Tuning a minibinder against a Paracoccaceae oxidoreductase

The target, a pyridine nucleotide-disulfide oxidoreductase from Paracoccaceae, or possibly one domain of it: MRANFKFFRKLHQDNNVKIVEGYGVDRFTHQNGKINGVFIEDGSFYAVDIVIAGIGISPCTKLAEDAGLEIANGIKTNKKGQTSDPCIWAAGDCSAFPFGDEYIRLESVQNAIDQSQVIAKNILGANLEYKPIPWFWSDQYDVKLQIAGLNNGYNQIVSRINKETVSVSYWYYKDNTFLAVDAINDSRAYMVGKRFLETGKSPNKLKLPNPEIDLKDLLTQ

The starting 85-residue minibinder: GVPVTFLPERGTGDFFILIRADDPADPIETATVTARRRGRTVTIRVRYRLPSGERRTAVIRIRRRPEDDPDPDRPPWRLVSVEDS

Structure prediction before any mutation:
Amino acid sequence: MRANFKFFRKLHQDNNVKIVEGYGVDRFTHQNGKINGVFIEDGSFYAVDIVIAGIGISPCTKLAEDAGLEIANGIKTNKKGQTSDPCIWAAGDCSAFPFGDEYIRLESVQNAIDQSQVIAKNILGANLEYKPIPWFWSDQYDVKLQIAGLNNGYNQIVSRINKETVSVSYWYYKDNTFLAVDAINDSRAYMVGKRFLETGKSPNKLKLPNPEIDLKDLLTQ
Amino acid sequence: GVPVTFLPERGTGDFFILIRADDPADPIETATVTARRRGRTVTIRVRYRLPSGERRTAVIRIRRRPEDDPDPDRPPWRLVSVEDS
């Protein structure tokens, strides 16, 4: 679970909203033909007056499946954007490409553009590997969340809190290697964290929690 | 505002929104629910009547997994806001 989830869970609770992730609905209960409760897979129970259900969607891969291409929660490609058929290339939100030891999908216009540009060059004979820095932005109420990087494999989270600006950032590490940042109302932390990911450098964990140390100064160390 | 519980499921993209009145002895008896999707955002309006006769509207906004979300294990739907008037 990312550290920002605790922050946003509190934010929603302050607005009389509870968020329950990780478990589905087990069953409904009824009284006199009217729904009155919900059991969750973890055994907890919620009394209800109204239930609104939405059906999820899967990536659109039907054409690729009909063509016999490999699928891994999306059209599987190698690092260069080729599918299991060397004459077929895939980019955009339906593609699943290698990132570290996993296959991931990125669902952004910028990813589709960047990935397609790499693929176009590769079709013309370049041998470029697609290595994006994943990022996203989210607004919840009046709070802006900006995330850069994937936190897979982290073993430490370093918090940077500035009470004067009411900003928080969570920096994920594996040992001394910086992996990702969750920036809450802190666009500077997001931009600096993104720069560290671009360069492959890691900010000093011991200095990072001190809000009096300018993040730009960490870039020059 | 009316108590709301948001249950986004991992993997399937399903979600459930559970609503009940603050006072369990005084349940919501009637409601009209409408929803509109614009891109990755769904706005759900719940117009309901408390047994007291008071009419209220809960506006629930959810958004499908933000673009370039770097955590693939997160549920596809995220709660943006709940406003109740």
């Amino acid at each position: 679970m990312r550290a920002n989830f605790k922050f946003f869970r509190k934010l929603h609770q302050d607005n009389n909203v509870k968020i329950v992730e990780g478990y589905g609905v087990d069953r409904f209960t009824h009284q006199n033909g009217k729904i009155n409760g919900v059991f969750i897979e973890d055994g907890s129970f919620y009394a209800v007056d109204i239930v609104i259900a939405g059906i999820g969607i899967s990536p659109c891969t039907k054409l690729a499946e009909d063509a016999g291409l490999e699928i891994a929660n999306g059209i599987k490609t190698n690092k260069k954007g080729q599918t299991s058929d060397p004459c077929i290339w895939a980019a955009g939100d339906c593609s699943a490409f290698p990132f570290g030891d996993e296959y991931i999908r990125l669902e952004s216009v910028q990813n589709a553009i960047d990935q397609s540009q790499v693929i176009a060059k590769n079709i013309l004979g370049a041998n470029l590997e697609y290595k994006p820095i994943p990022w996203f932005w989210s607004d919840q109420y009046d709070v802006k969340l900006q995330i850069a990087g994937l936190n897979n494999g982290y073993n430490q989270i370093v918090s940077r809190i500035n009470k004067e600006t009411v900003s928080v950032s969570y920096w994920y590490y594996k040992d001394n290697t910086f992996l990702a940042v969750d920036a809450i109302n802190d666009s500077r932390a997001y931009m600096v964290g993104k720069r560290f990911l671009e360069t492959g450098k890691s900010p000093n964990k011991l200095k990072l929690p001190n809000p009096e140390i300018d993040l730009k100064d960490l870039l020059t160390q | 505002g009316v108590p709301v519980t948001f249950l986004p499921e991992r993997g399937t993209g399903d979600f459930f929104i559970l609503i009940r009145a603050d006072d369990p002895a005084d349940p919501i008896e009637t409601a009209t629910v409408t929803a509109r999707r614009r891109g990755r955002t769904v706005t759900i309006r719940v117009r309901y009547r408390l047994p007291s006769g008071e009419r209220r509207t809960a506006v629930i906004r959810i958004r499908r997994r933000p673009e370039d979300d770097p955590d693939p294990d997160r549920p596809p739907w995220r709660l943006v806001s709940v406003e109740d008037s």

The binder's first two strands pair with the target's backbone along residues 16–20 and 49–56. A long binder loop lies over target Phe136, and the last strand meets target Tyr141. All structures and binding changes here are computed predictions, not laboratory observations. Each step mutates the template, meaning the best binder so far.

How does predicted affinity change with Pro66Ser and Pro70Asp? It falls, so the template stands. Both prolines rest against target Phe136, and binder Pro70 also touches target Ile147 and Leu150. The variant cannot be placed reliably, but polar, more flexible residues probably suit this hydrophobic patch poorly.

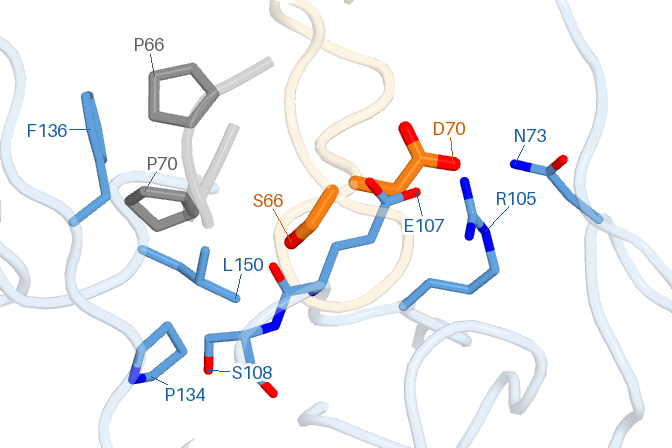
Pro66Ser and Pro70Asp are overlaid on the template's pose near target Phe136 and Leu150, with old side chains gray, new ones orange and target residues blue. Only one of the repeated predictions is pictured each time, with dashes for its possible hydrogen bonds; the text counts only contacts that most of the models share.

Is the effect of Ile28Leu and Asp69Ala on predicted affinity positive, negative or null? About null, and neither is kept. Binder residue 28 retains its backbone hydrogen bond to target Asp49 but loses target Lys34 and Ile50. Binder residue 69 leaves target Phe136 and only grazes target Leu150.

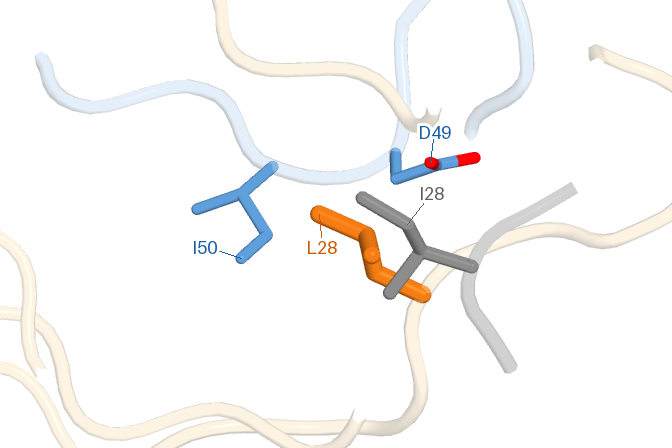
Ile28Leu is shown beside target Asp49 and Ile50.

Do Phe15Thr and Val33Ile favour binding or disfavour it? They are predicted to disfavour it and are dropped. Binder Phe15 pairs with and lies against target Gly54, while binder Val33 touches target Ile52. No dependable pose emerges; threonine may be too small to replace the ring.

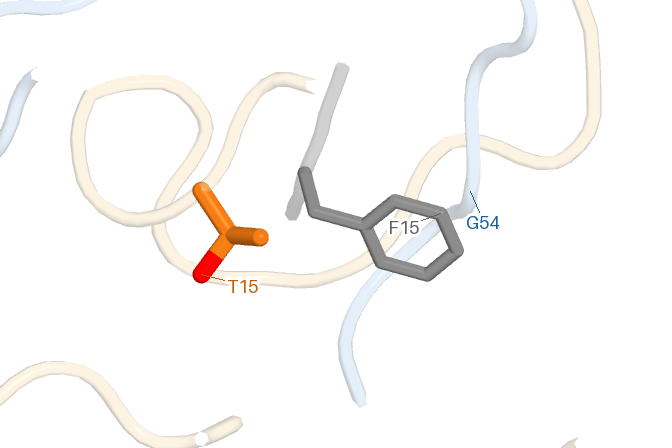
Phe15Thr is overlaid on the template's pose at target Gly54.

What happens to predicted affinity with Arg74Leu and Arg78Gln? It holds roughly steady, and the template stays. Binder residue 74 goes from brushing target Asn4 to lying against target Phe5. Binder residue 78 trades target Phe136 for a hydrogen bond to target Ser138 and contact with target Gln140. Gains and losses may cancel.

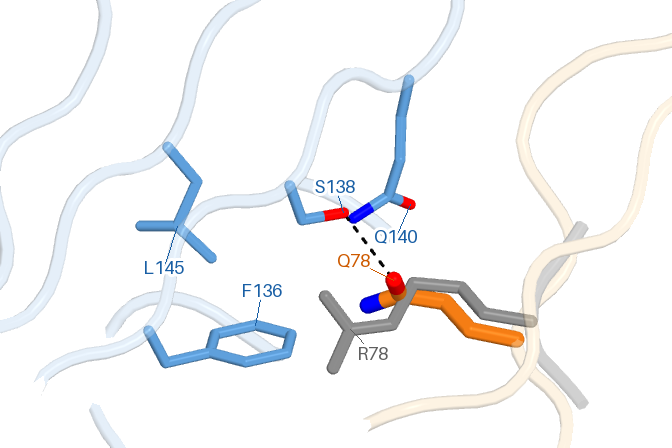
Arg78Gln is shown with target Phe136, Ser138 and Gln140.

Is the predicted effect of Leu18Tyr and Arg20Phe positive, negative or null? Strongly negative, so both are discarded. Binder Leu18 nestles among target Val38, Tyr46, Val48 and Val51, and binder Arg20 lies along target Ala47 and Val48. Bulky rings plausibly crowd the paired strands, though there is no trustworthy pose to confirm it.

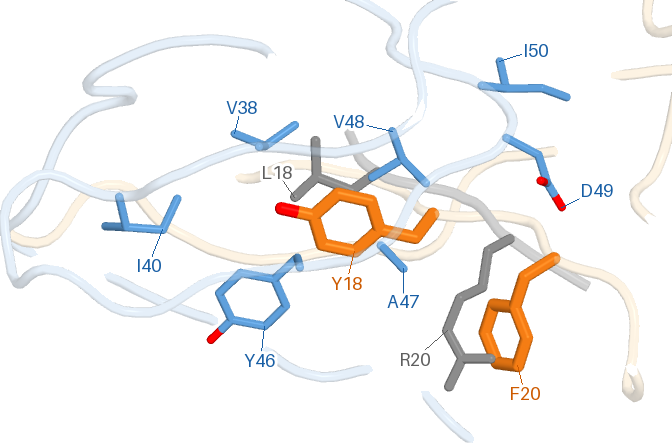
Leu18Tyr and Arg20Phe are overlaid on the template's pose near target Val38, Tyr46 and Val48.

Do Ile28Leu and Val80Leu favour modelled binding or disfavour it? They favour it, and both enter the template. Binder Leu80 keeps the backbone pairing with target Tyr141 and also reaches target Gln140, while binder Arg63 gains a hydrogen bond to the backbone of target Trp137. Ile28Leu behaves as it did in the earlier neutral pair, which hints at Val80Leu without isolating it.

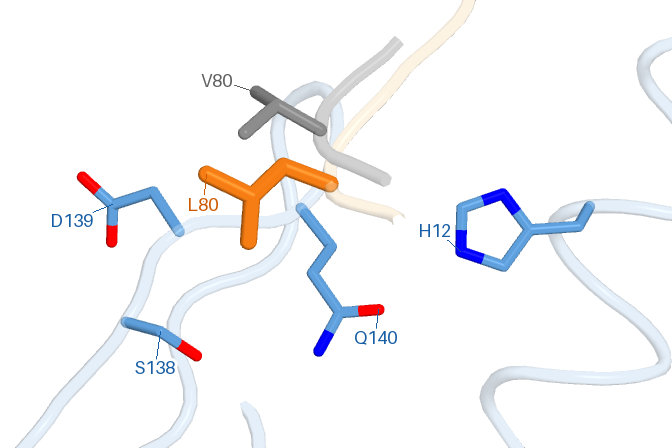
Val80Leu is shown with target His12, Asp139 and Gln140.

How does predicted affinity respond to Glu67Pro and Arg78Leu? It rises, and both are carried forward. Binder residue 67 exchanges a salt bridge to target Arg105 and a hydrogen bond to target Asn73 for packing against target Leu106 and Glu107. Binder Arg78 has no stable partner in the outgoing template, whereas leucine meets target Phe136 and Gln140. A stiffer loop and added nonpolar contact may both help.

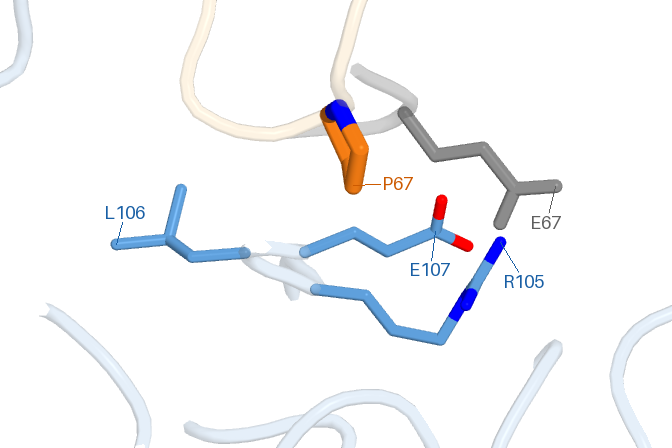
Glu67Pro is shown near target Arg105, Leu106 and Glu107, with the old binder overlaid on the new pose.

Are Leu7Val and Leu78Ala positive, negative or null for predicted affinity? Negative, so both leucines stay. Binder Val7 still touches target Val20 and Ile40 and adds target Gly24, but binder Ala78 loses target Phe136 and Gln140. The long loop also sheds contacts, making the alanine the likelier cause.

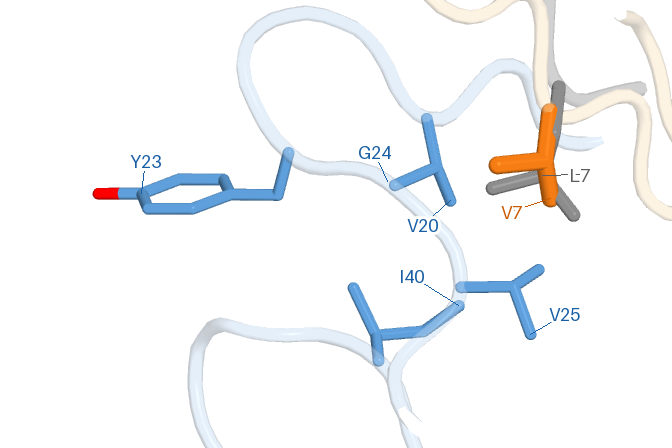
Leu7Val is shown among target Val20, Gly24 and Ile40.

Do Ile44Leu and Asp71Glu favour binding or disfavour it? They favour it in the prediction and join the template. Binder residue 44 eases away from target Ile52, while binder residue 71 keeps target Arg2 and adds target Ile147. Glutamate's extra length may supply useful reach.

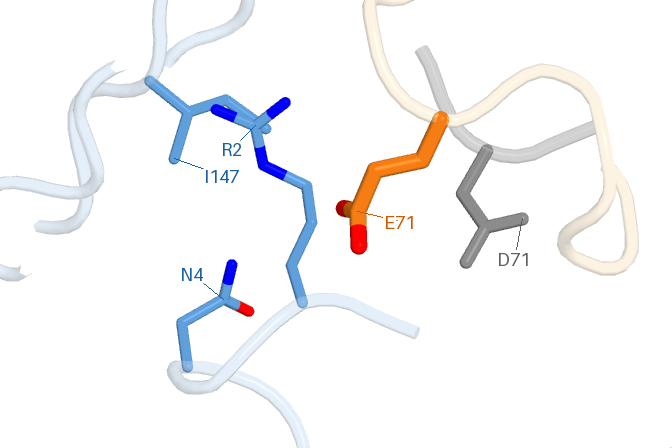
Asp71Glu is shown with target Arg2, Asn4 and Ile147.

What do Pro8Tyr and Val82Tyr do to predicted affinity? It falls sharply, and neither is kept. Binder Tyr8 gains backbone hydrogen bonds with target Val20 and Gly22, but binder residue 82 loses its backbone bond to target Tyr141, and the pose shifts. Accommodating the rings seems to cost more than the new bonds return.

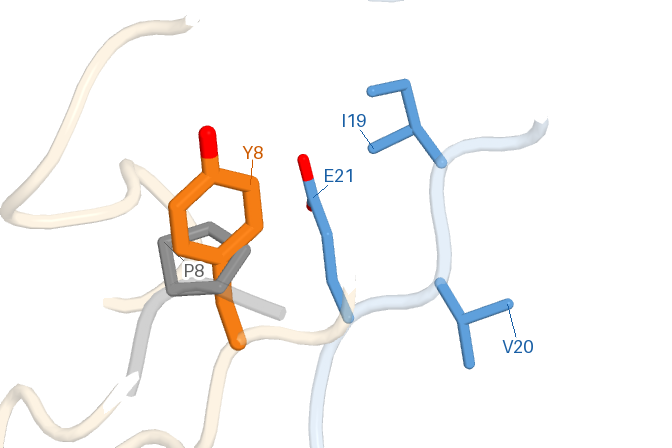
Pro8Tyr is shown beside target Ile19, Val20 and Glu21.

Is the effect of Pro3Asn and Asp69Ala on computed affinity positive, negative or null? Positive, and the template takes both. The binder's N-terminus releases target Asn16, while binder Ala69 touches target Phe136 as the aspartate does. Binder Pro72 and Leu79 gain target Leu150 and Ile19, respectively. Removing a charge beside the ring may help, but Asp69Ala also belongs to an earlier neutral pair, so any benefit may depend on context.

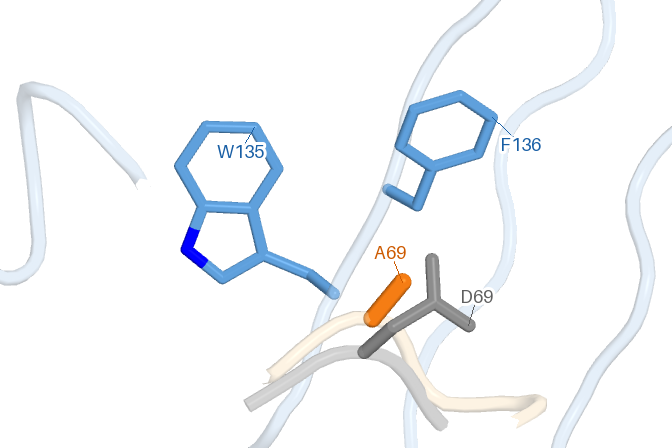
Asp69Ala is shown with target Trp135 and Phe136.

Do Phe15Arg and Leu28Thr favour modelled binding or disfavour it? They strongly disfavour it and are dropped. In the template, these positions lie against target Gly54 and Asp49; the variant finds no convincing placement. Both pairs that replace binder Phe15 with a polar residue lose ground, suggesting that its ring matters.

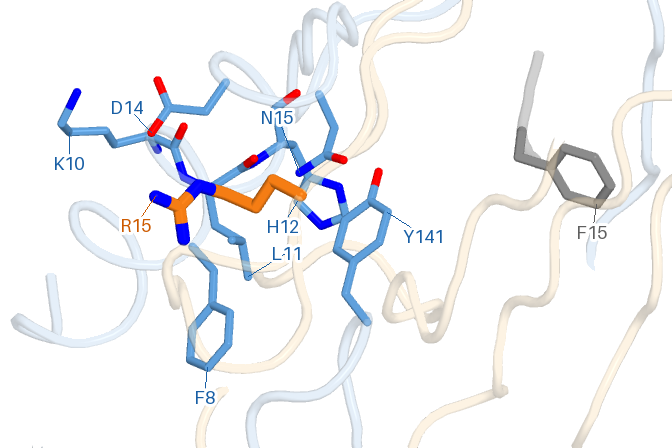
Phe15Arg is overlaid on the template's pose, with target Phe8, Leu11, His12 and Tyr141 drawn.

How does predicted affinity move with Glu9Asp and Leu78Ala? It falls, leaving the template unchanged. The shorter binder Asp9 loses target Gly24, and binder Ala78 again loses target Phe136 and Gln140. Both side chains appear to lack reach.

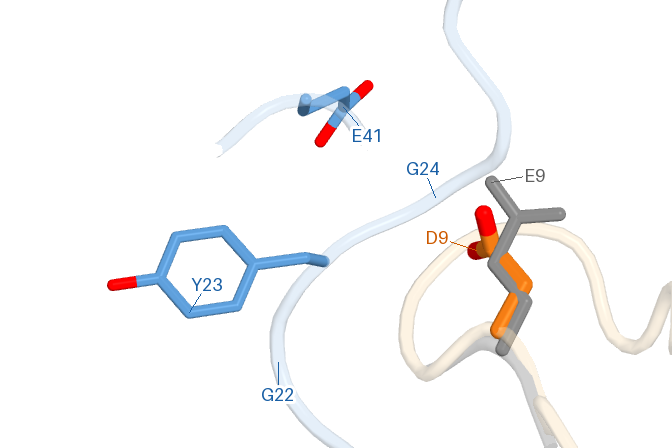
Glu9Asp is shown near target Tyr23, Gly24 and Glu41.

Is the predicted effect of Val33Ile and Pro66Lys positive, negative or null? Essentially null, and neither is adopted. Binder residue 33 still touches target Ile52. Binder residue 66 swaps target Ser108 and Phe136 for target Trp135, packing against it and hydrogen bonding to its backbone. This tolerance suggests that the earlier losses involving these positions owe more to Phe15Thr and, less certainly, Pro70Asp.

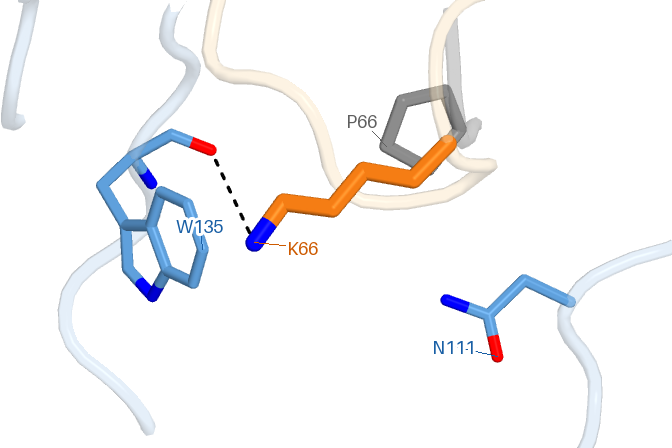
Pro66Lys is shown near target Asn111 and Trp135, with the old binder overlaid on the new pose.

Do Phe6Lys and Leu78Ser favour binding or disfavour it? They are predicted to disfavour it heavily, and the template stands. Binder Phe6 pairs with the backbone of target Lys18 and Val20 and covers target Ile19, while binder Leu78 leans on target Phe136. No reliable pose is available, but polar replacements probably weaken both hydrophobic contacts.

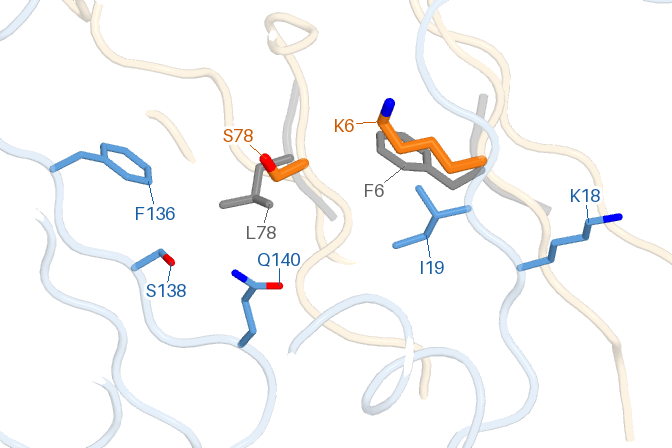
Phe6Lys and Leu78Ser are overlaid on the template's pose near target Ile19, Phe136 and Gln140.

The best design carries Pro3Asn, Ile28Leu, Ile44Leu, Glu67Pro, Asp69Ala, Asp71Glu, Arg78Leu and Val80Leu. It is predicted to bind far better than the start, with a confidently modelled interface.

Its sequence: GVNVTFLPERGTGDFFILIRADDPADPLETATVTARRRGRTVTLRVRYRLPSGERRTAVIRIRRRPPDAPEPDRPPWLLLSVEDS

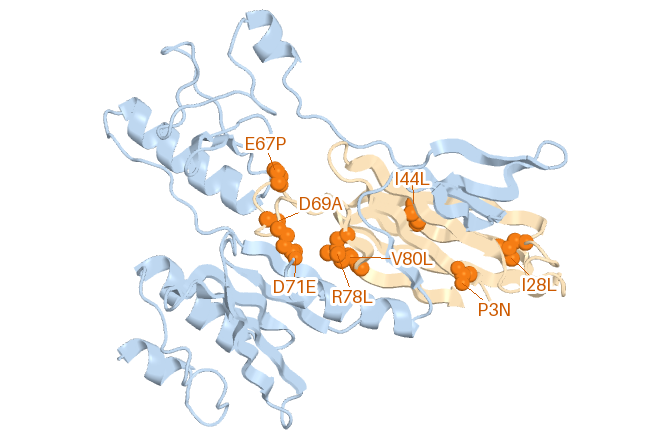
The final complex shows the target in pale blue and the binder in pale orange, with side chains that differ from the start as orange spheres.

For this target, the predictions favour backbone pairing along three binder segments: residues 4–6 with target Lys18 and Val20, residues 15–19 with target Asp49 to Gly54, and residues 80–82 with target Tyr141. Hydrophobic side chains accompany that pairing, notably binder Phe6, Phe15, Leu18 and Leu80. Around target Phe136, they favour a proline-rich binder loop with Pro67, Pro70, a small Ala69 and a longer Glu71, plus a residue at 78 with leucine's reach.

Because mutations come in pairs, individual roles remain inferences. Still, the predictions argue against aromatic bulk at binder positions 8, 18, 20 and 82, polar replacements at 6, 15 and 70, and very short side chains at 78.